# Side-chain swaps in a minibinder against a Cellulomonas DUF2690 protein

The binder covered a patch of strands and adjoining loops, with aliphatic, aromatic and charged side chains close together, on a DUF2690 domain-containing protein from Cellulomonas sp. JH27-2. All structures and binding effects here were computed, and none was measured in an experiment.

Target (possibly one domain of the protein): MLTALRALRRPGALAFCIAMALGFTIAGPTSSSYAATCTYTGCSGKDPQSYGCSSGATTVREMSYLQVHLELRYSAKCHASWMRYTKTEIMYNTADNMVFDRYISAGNVGWVHQYSIYLWTGELSGWSKMIGSDATLRVGVWNSTNSSAVGGKTASYSAS

Starting 94-residue binder: MEEDGELKELDIPYKLKYEISPNGEELVLEAYLPSDLTDDKLFEAVAIILKKYTKNDKIKTAVMDAYAGNRLFRGRYVRESGFIDIEDLTKLLQ

Predicted structure:
Amino acid sequence: MLTALRALRRPGALAFCIAMALGFTIAGPTSSSYAATCTYTGCSGKDPQSYGCSSGATTVREMSYLQVHLELRYSAKCHASWMRYTKTEIMYNTADNMVFDRYISAGNVGWVHQYSIYLWTGELSGWSKMIGSDATLRVGVWNSTNSSAVGGKTASYSAS
Amino acid sequence: MEEDGELKELDIPYKLKYEISPNGEELVLEAYLPSDLTDDKLFEAVAIILKKYTKNDKIKTAVMDAYAGNRLFRGRYVRESGFIDIEDLTKLLQ
């Protein structure tokens, strides 16, 4: 429940805050989803909130570029990670993407953009699907036209 | 062109159809992969195949549609950046 008060996400976090705001002194069952519904590679391509992974997740890497803040989120209970973004205002004029990268050593591939979200999306906050493994990961802002790291990128992260 | 192959790194067989543009710089591929791959393995397979078929320095860009059962992943490669970009397009099949 470490992120309940930072409910920048959609209704689930809002509902959580509303339950607390009803002023009940008893710690009711505000945390109704303790168990993950997926783990490791079973989480890949799935939504972290719908699969119960966002509760108790931590930010393991983060960066800012212009009006956007990117976080690499990790769920120890799901053994899965995703990219979360928040913006101080809607951004209008860019060909840039927020990218969630995975390093693939097999086949000498290297870094791959596994999930990409347009930076100019009309949402002030959002998140990617998960990569459900202890892979080596990073987040960054990339120009889609010339494929360059215009906003930078985080240091890599590997769970364990 | 058509060929069968195996990703030795993952022990995954595949069938591939591809065409190269007249100037030799653009590569378009369709890959057919086992229907029982996990999404994680499908993602890796797409990346490895794209890397393999873009070793030729003449290829400036490549796009691959990879089918595995009812799933469709699209990989893109641009030599200028050296990056592979992958997108899950499974919804287009539904």

The binder's first helix lay over target Arg102, Ile104 and Val109, while its sixth strand ran alongside target Val112 and His113. Every swap below was made in the binder.

## Trial 1: K51E + F83L

Helix residue Lys51 touched target Val109, and strand residue Phe83 lay against target Trp111, His113 and Trp142. Predicted binding was essentially unchanged, so the starting design stayed. Glu51 reached Asn108 as well as Val109, but Leu83 kept only Trp142. The binder also shifted and let go of target Gly107 and Ser116, so small effects may have cancelled.

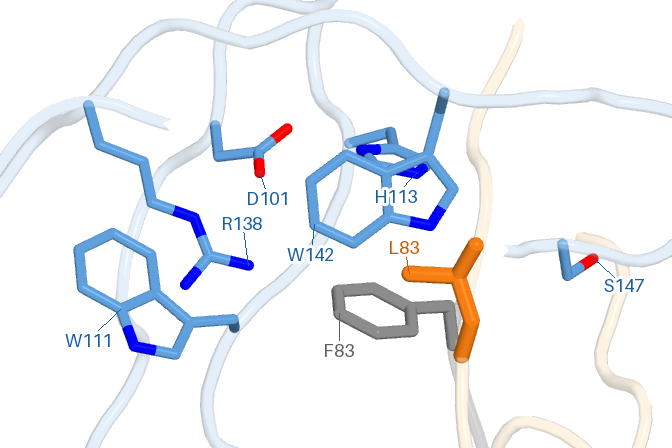
F83L near target Trp111, His113 and Trp142, with the old side chain gray, the new one orange and target residues blue. These views use one predicted model apiece and draw its polar contacts as dashes; the text goes by what most predictions agree on, which may be fewer bonds.

## Trial 2: I20P + M64L

Ile20 and Met64, in the second and fourth strands, had no lasting contact with the target. The variant was a better predicted binder, and both swaps were kept. Neither new residue reached the target, although binder Asp40 gained a hydrogen bond to target Ser44 and binder Asp85 lost one to Ser116. The contacts offered no clear explanation; an effect through the binder's fold is possible.

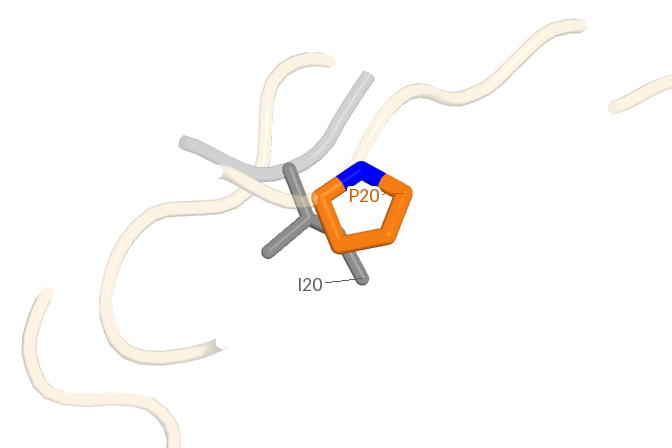
I20P, with no target residue close enough to be drawn.

## Trial 3: E44L + I86V

Helix residue Glu44 formed a salt bridge with target Arg102, and strand residue Ile86 touched target Val112. The pair brought a predicted gain and was carried forward. Leu44 gave up the bridge and settled against Ile104, while Val86 hydrogen-bonded to His113 backbone to backbone. Covering a nonpolar side chain may have been worth more than the charge pair, though either swap could have contributed.

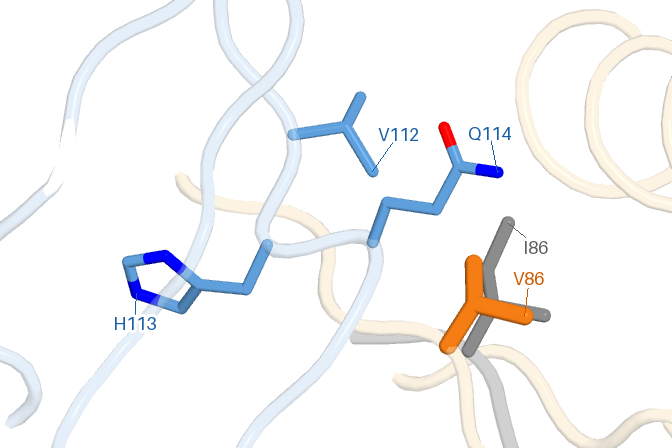
I86V beside target Val112, His113 and Gln114.

## Trial 4: D39S + F43H

In the helix, Asp39 grazed target Ser44 and Gly45, while Phe43 nestled among target Arg102, Ile104, Val112 and Gln114. This was a much poorer predicted binder, and both swaps were dropped. Ser39 only brushed Ser44, and His43 met Gln114 and Tyr115. The smaller, more polar ring probably suited the nonpolar Ile104 and Val112 less well.

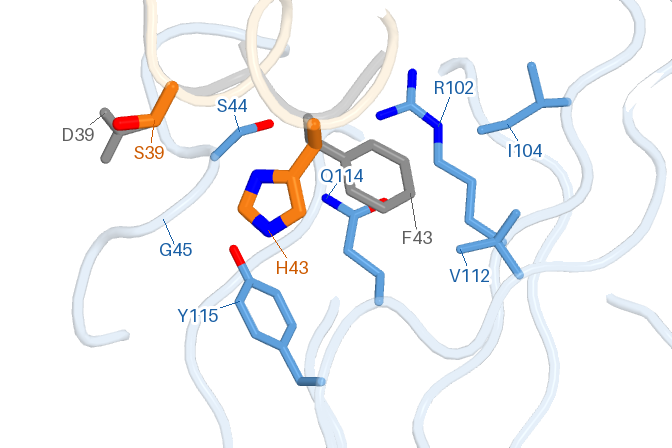
F43H and D39S with target Ser44, Arg102, Ile104, Val112, Gln114 and Tyr115.

## Trial 5: L44E + D85V

Leu44 rested on target Ile104, and strand residue Asp85 on target His113. A large predicted loss followed, leaving the best design so far in place. Glu44 restored the Arg102 salt bridge at the expense of Ile104. Val85 still touched His113, but binder Val86 lost its backbone bond there. Both the uncovered isoleucine and the looser strand pairing could have mattered.

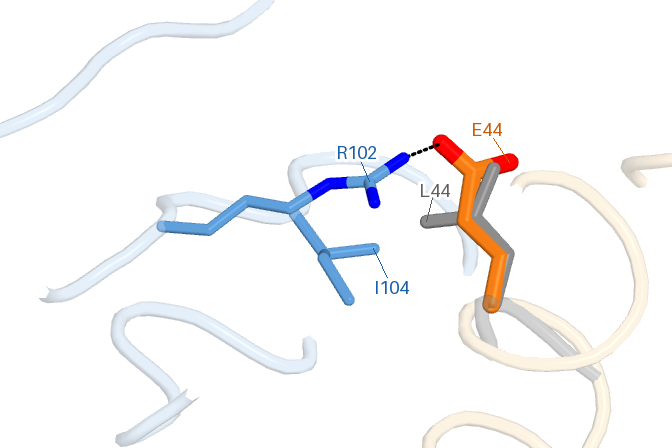
L44E near target Arg102 and Ile104, with the old binder laid onto the new pose.

## Trial 6: E9Q + L44F

Loop residue Glu9 touched target Ala106, and Leu44 lay against target Ile104. The variant was rejected as a far poorer predicted binder. Yet Gln9 added a hydrogen bond to the Gly107 backbone, and Phe44 reached both Arg102 and Ile104. These contacts did not explain the loss, though an awkward fit of the ring or the missing negative charge might.

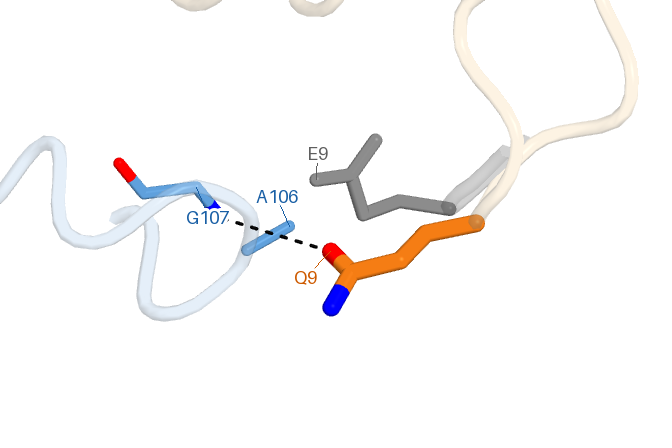
E9Q beside target Ala106 and Gly107.

## Trial 7: L44P + D85E

The residues replaced were Leu44, on target Ile104, and Asp85, on target His113. The predicted loss was large, and neither swap was kept. Glu85 held on to His113, but Pro44 only skimmed Arg102 and Ile104. Proline has little reach and no backbone NH to bond within a helix, which made it the likelier cause.

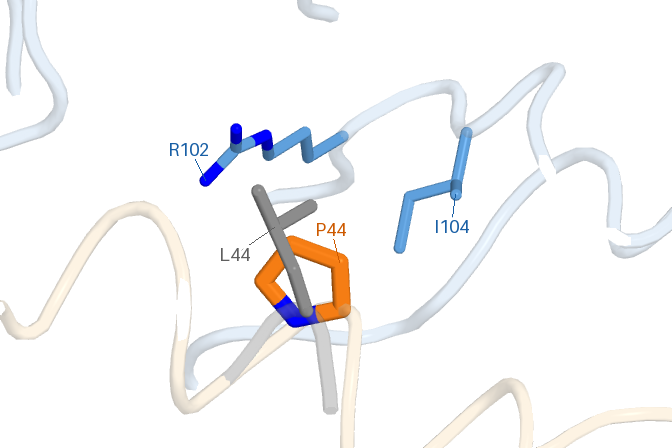
L44P with target Arg102 and Ile104.

## Trial 8: E9F + F43V

Glu9 sat against target Ala106, and Phe43 spanned target Arg102, Ile104, Val112 and Gln114. The result was a poorer predicted binder and was set aside. Phe9 stayed on Ala106, but Val43 retained only Gln114, probably being too short for the rest. New contacts from binder Asp39 to target Ser44, Gly45 and Tyr115 may have softened the loss, although binder Asp40 left Thr41.

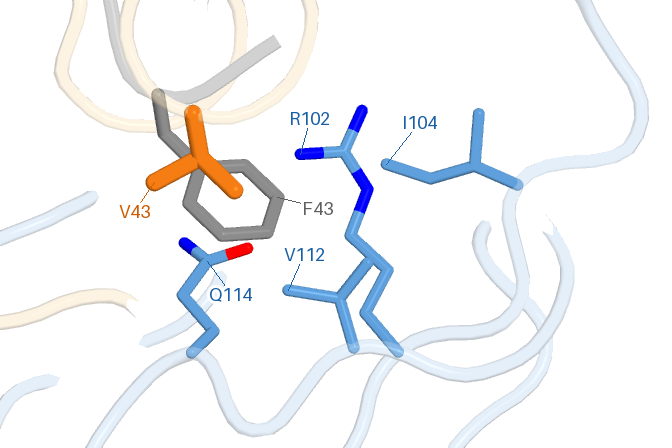
F43V with target Arg102, Ile104, Val112 and Gln114.

## Trial 9: I48V + F83L

Helix residue Ile48 touched target Ala106 and Val109, while Phe83 touched target Trp111, His113 and Trp142. Together the swaps gave a predicted gain, making this the best design so far. Val48 kept Ala106, Leu83 kept both tryptophans, and binder Glu9 gained a hydrogen bond to the Gly107 backbone. Smaller nonpolar side chains may have seated the binder more comfortably. F83L had brought no net gain in trial 1, but its partner swap and background differed there.

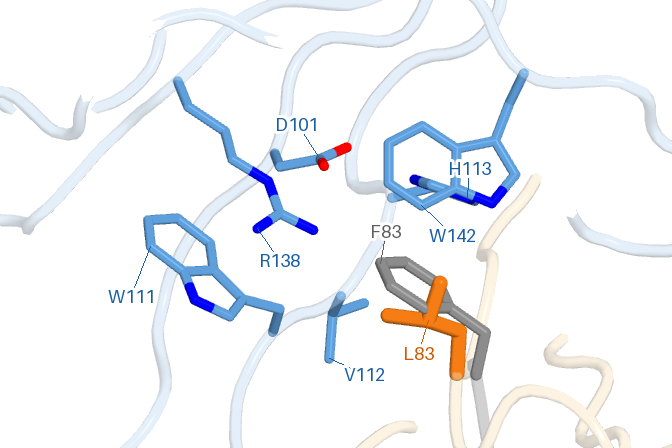
F83L with target Trp111, His113 and Trp142.

## Trial 10: F43L + V78A

Phe43 lay among target Arg102, Ile104, Val112 and Gln114, whereas Val78, in the fifth strand, just brushed target Ser147. This pair was discarded after a large predicted loss. Ala78 made no lasting contact, and Leu43 kept only Gln114. Histidine and valine had lost the same partners, suggesting that this site needed a broad nonpolar ring rather than nonpolar character alone.

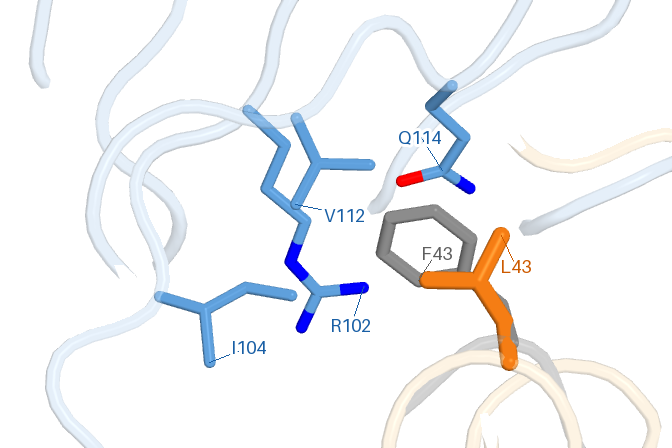
F43L with target Arg102, Ile104, Val112 and Gln114.

## Trial 11: D40Q + K51V

Helix residue Asp40 touched target Thr41, hydrogen-bonded to Ser44 and formed a salt bridge with Arg102. Lys51 lay along target Asn108 and Val109. The variant was a much poorer predicted binder and went no further. Gln40 touched Thr41 and Arg102 but made neither bond, and Val51 reached only Val109. A neutral amide cannot replace a charge pair, which plausibly explained part of the loss.

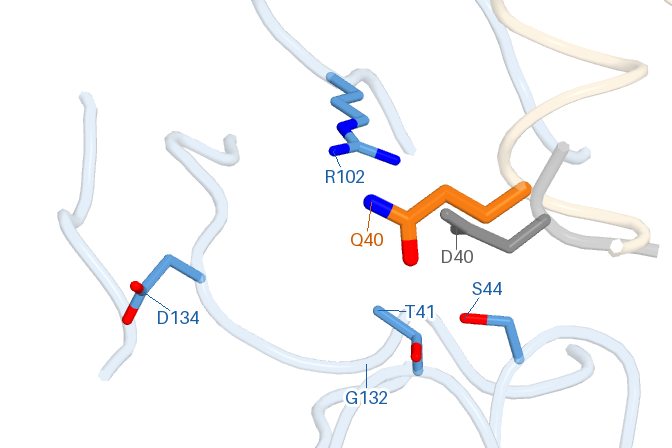
D40Q with target Thr41, Ser44 and Arg102.

## Trial 12: A47E + I84L

Helix residue Ala47 faced target Val109. Strand residue Ile84 touched target Val112 and shared a backbone hydrogen bond with His113. A large predicted loss ruled the pair out. The binder could not be placed reliably, so its new contacts were unknown. Glutamate may have crowded a tight nonpolar spot, or leucine, which favors strands less than isoleucine, may have disturbed the pairing.

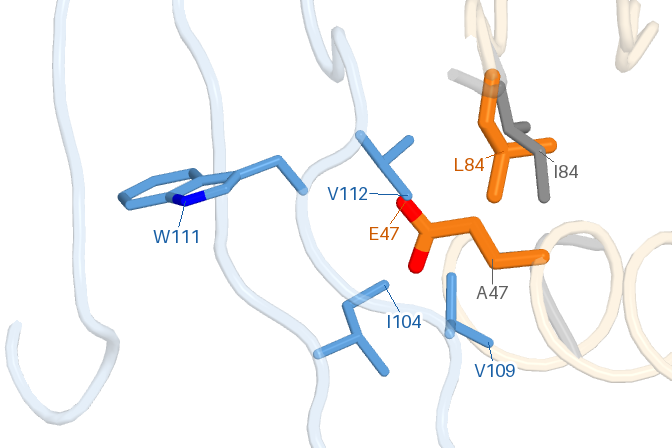
I84L and A47E near target Ile104, Val109, Trp111 and Val112, with the variant laid onto the earlier design's pose.

## Trial 13: E9K + K51E

Glu9 touched target Ala106 and bonded to the Gly107 backbone, while Lys51 met target Asn108 and Val109. Reversing both charges made a far poorer predicted binder, which was not kept. The binder shifted, Lys9 merely grazed Ala106 and Gly107, and Glu51 came away from the target. Weaker anchoring on this loop seemed likely, although K51E had been tolerated in the setting of trial 1.

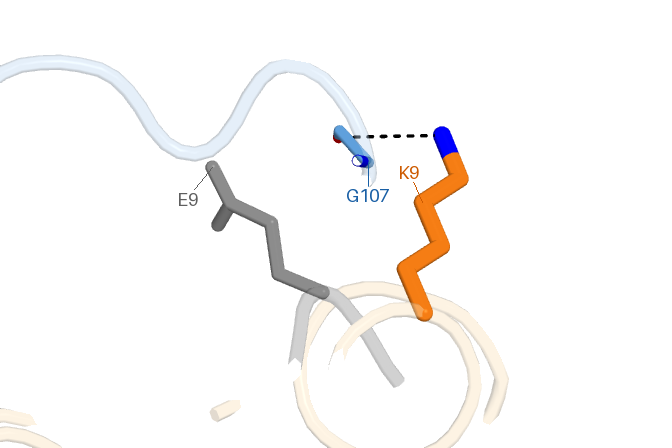
E9K near target Gly107, with the old binder laid onto the new pose.

## Trial 14: E9D + V48A

Glu9 and Val48 both touched target Ala106, with Glu9 also bonded to Gly107. Shortening them caused a large predicted loss, so the best design so far stood. Asp9 kept the hydrogen bond, but both residues left Ala106, and Ala48 only brushed Val109. The binder moved, its Leu10 meeting Ala106 and its Ala47 leaving Val109. Too little bulk may have remained to hold the helix in position.

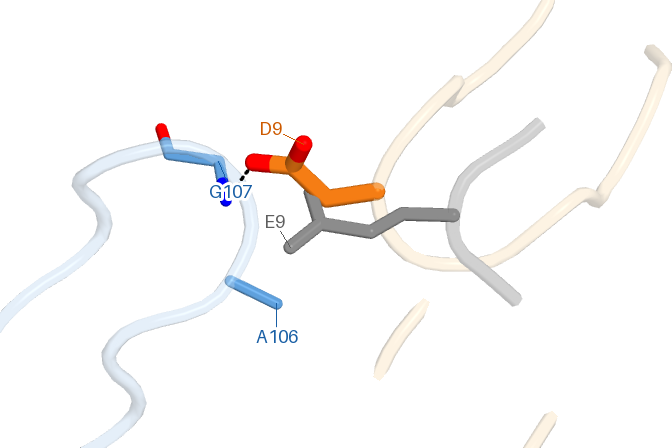
E9D beside target Ala106 and Gly107.

## Trial 15: D40T + S81T

Asp40 engaged target Thr41, Ser44 and Arg102, and loop residue Ser81 touched target Ser147. The variant was dropped as a much poorer predicted binder. Thr81 preserved its contact, but Thr40 scarcely reached its partners. As with glutamine, the salt bridge and hydrogen bond vanished, again pointing to the value of the carboxylate.

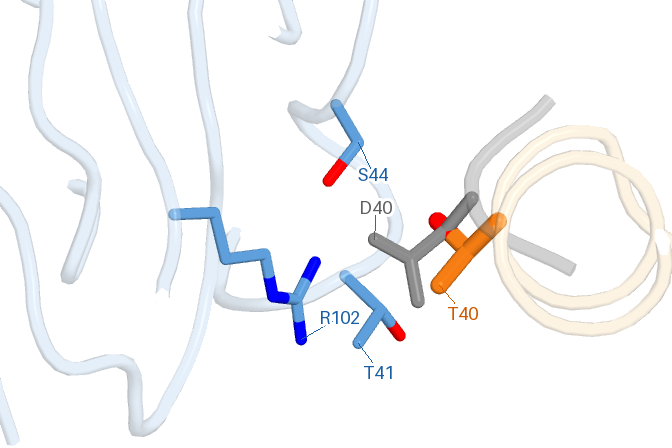
D40T with target Thr41, Ser44 and Arg102.

## What this target wants from a binder

The best design came from trial 9 and carried I20P + E44L + I48V + M64L + F83L + I86V. It was a far better predicted binder than the start, with a confidently modelled interface.

Final sequence: MEEDGELKELDIPYKLKYEPSPNGEELVLEAYLPSDLTDDKLFLAVAVILKKYTKNDKIKTAVLDAYAGNRLFRGRYVRESGLIDVEDLTKLLQ

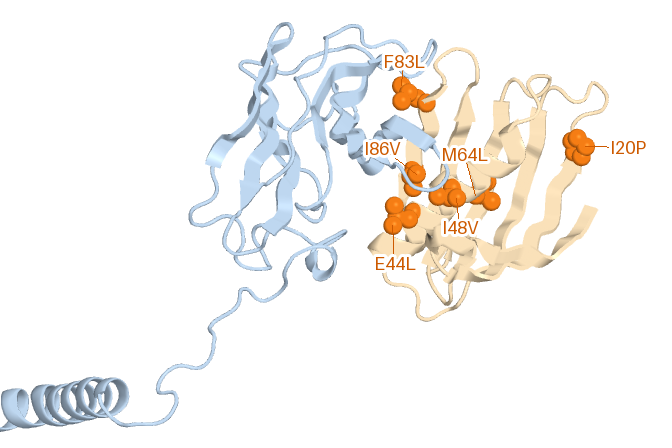
The whole final complex, with the target pale blue, the binder pale orange and side chains that differ from the start as orange spheres.

Swaps came in pairs, so preferences at single positions remain inferences. On the binder's helix, the predictions favored Phe43 across target Arg102, Ile104, Val112 and Gln114, with negatively charged Asp40 bonding to Arg102 and Ser44. Next came modest nonpolar side chains: Leu44 on Ile104, Ala47 on Val109 and Val48 on Ala106. Binder Glu9 and Lys51 supplied the reach to hold the target loop and strand from Ala106 to Val109.

On the binder's strand, the predictions favored nonpolar Leu83 against target Trp111 and Trp142, Asp85 beside His113, and branched Ile84 and Val86 pairing with the His113 backbone.

The predictions argued against a smaller or more polar residue at binder position 43, a neutral one at 40, proline or an aromatic ring at 44, a bulky charge at 47, and shortening 9 and 48 together. Extra contacts, even an extra salt bridge, did not guarantee a predicted gain.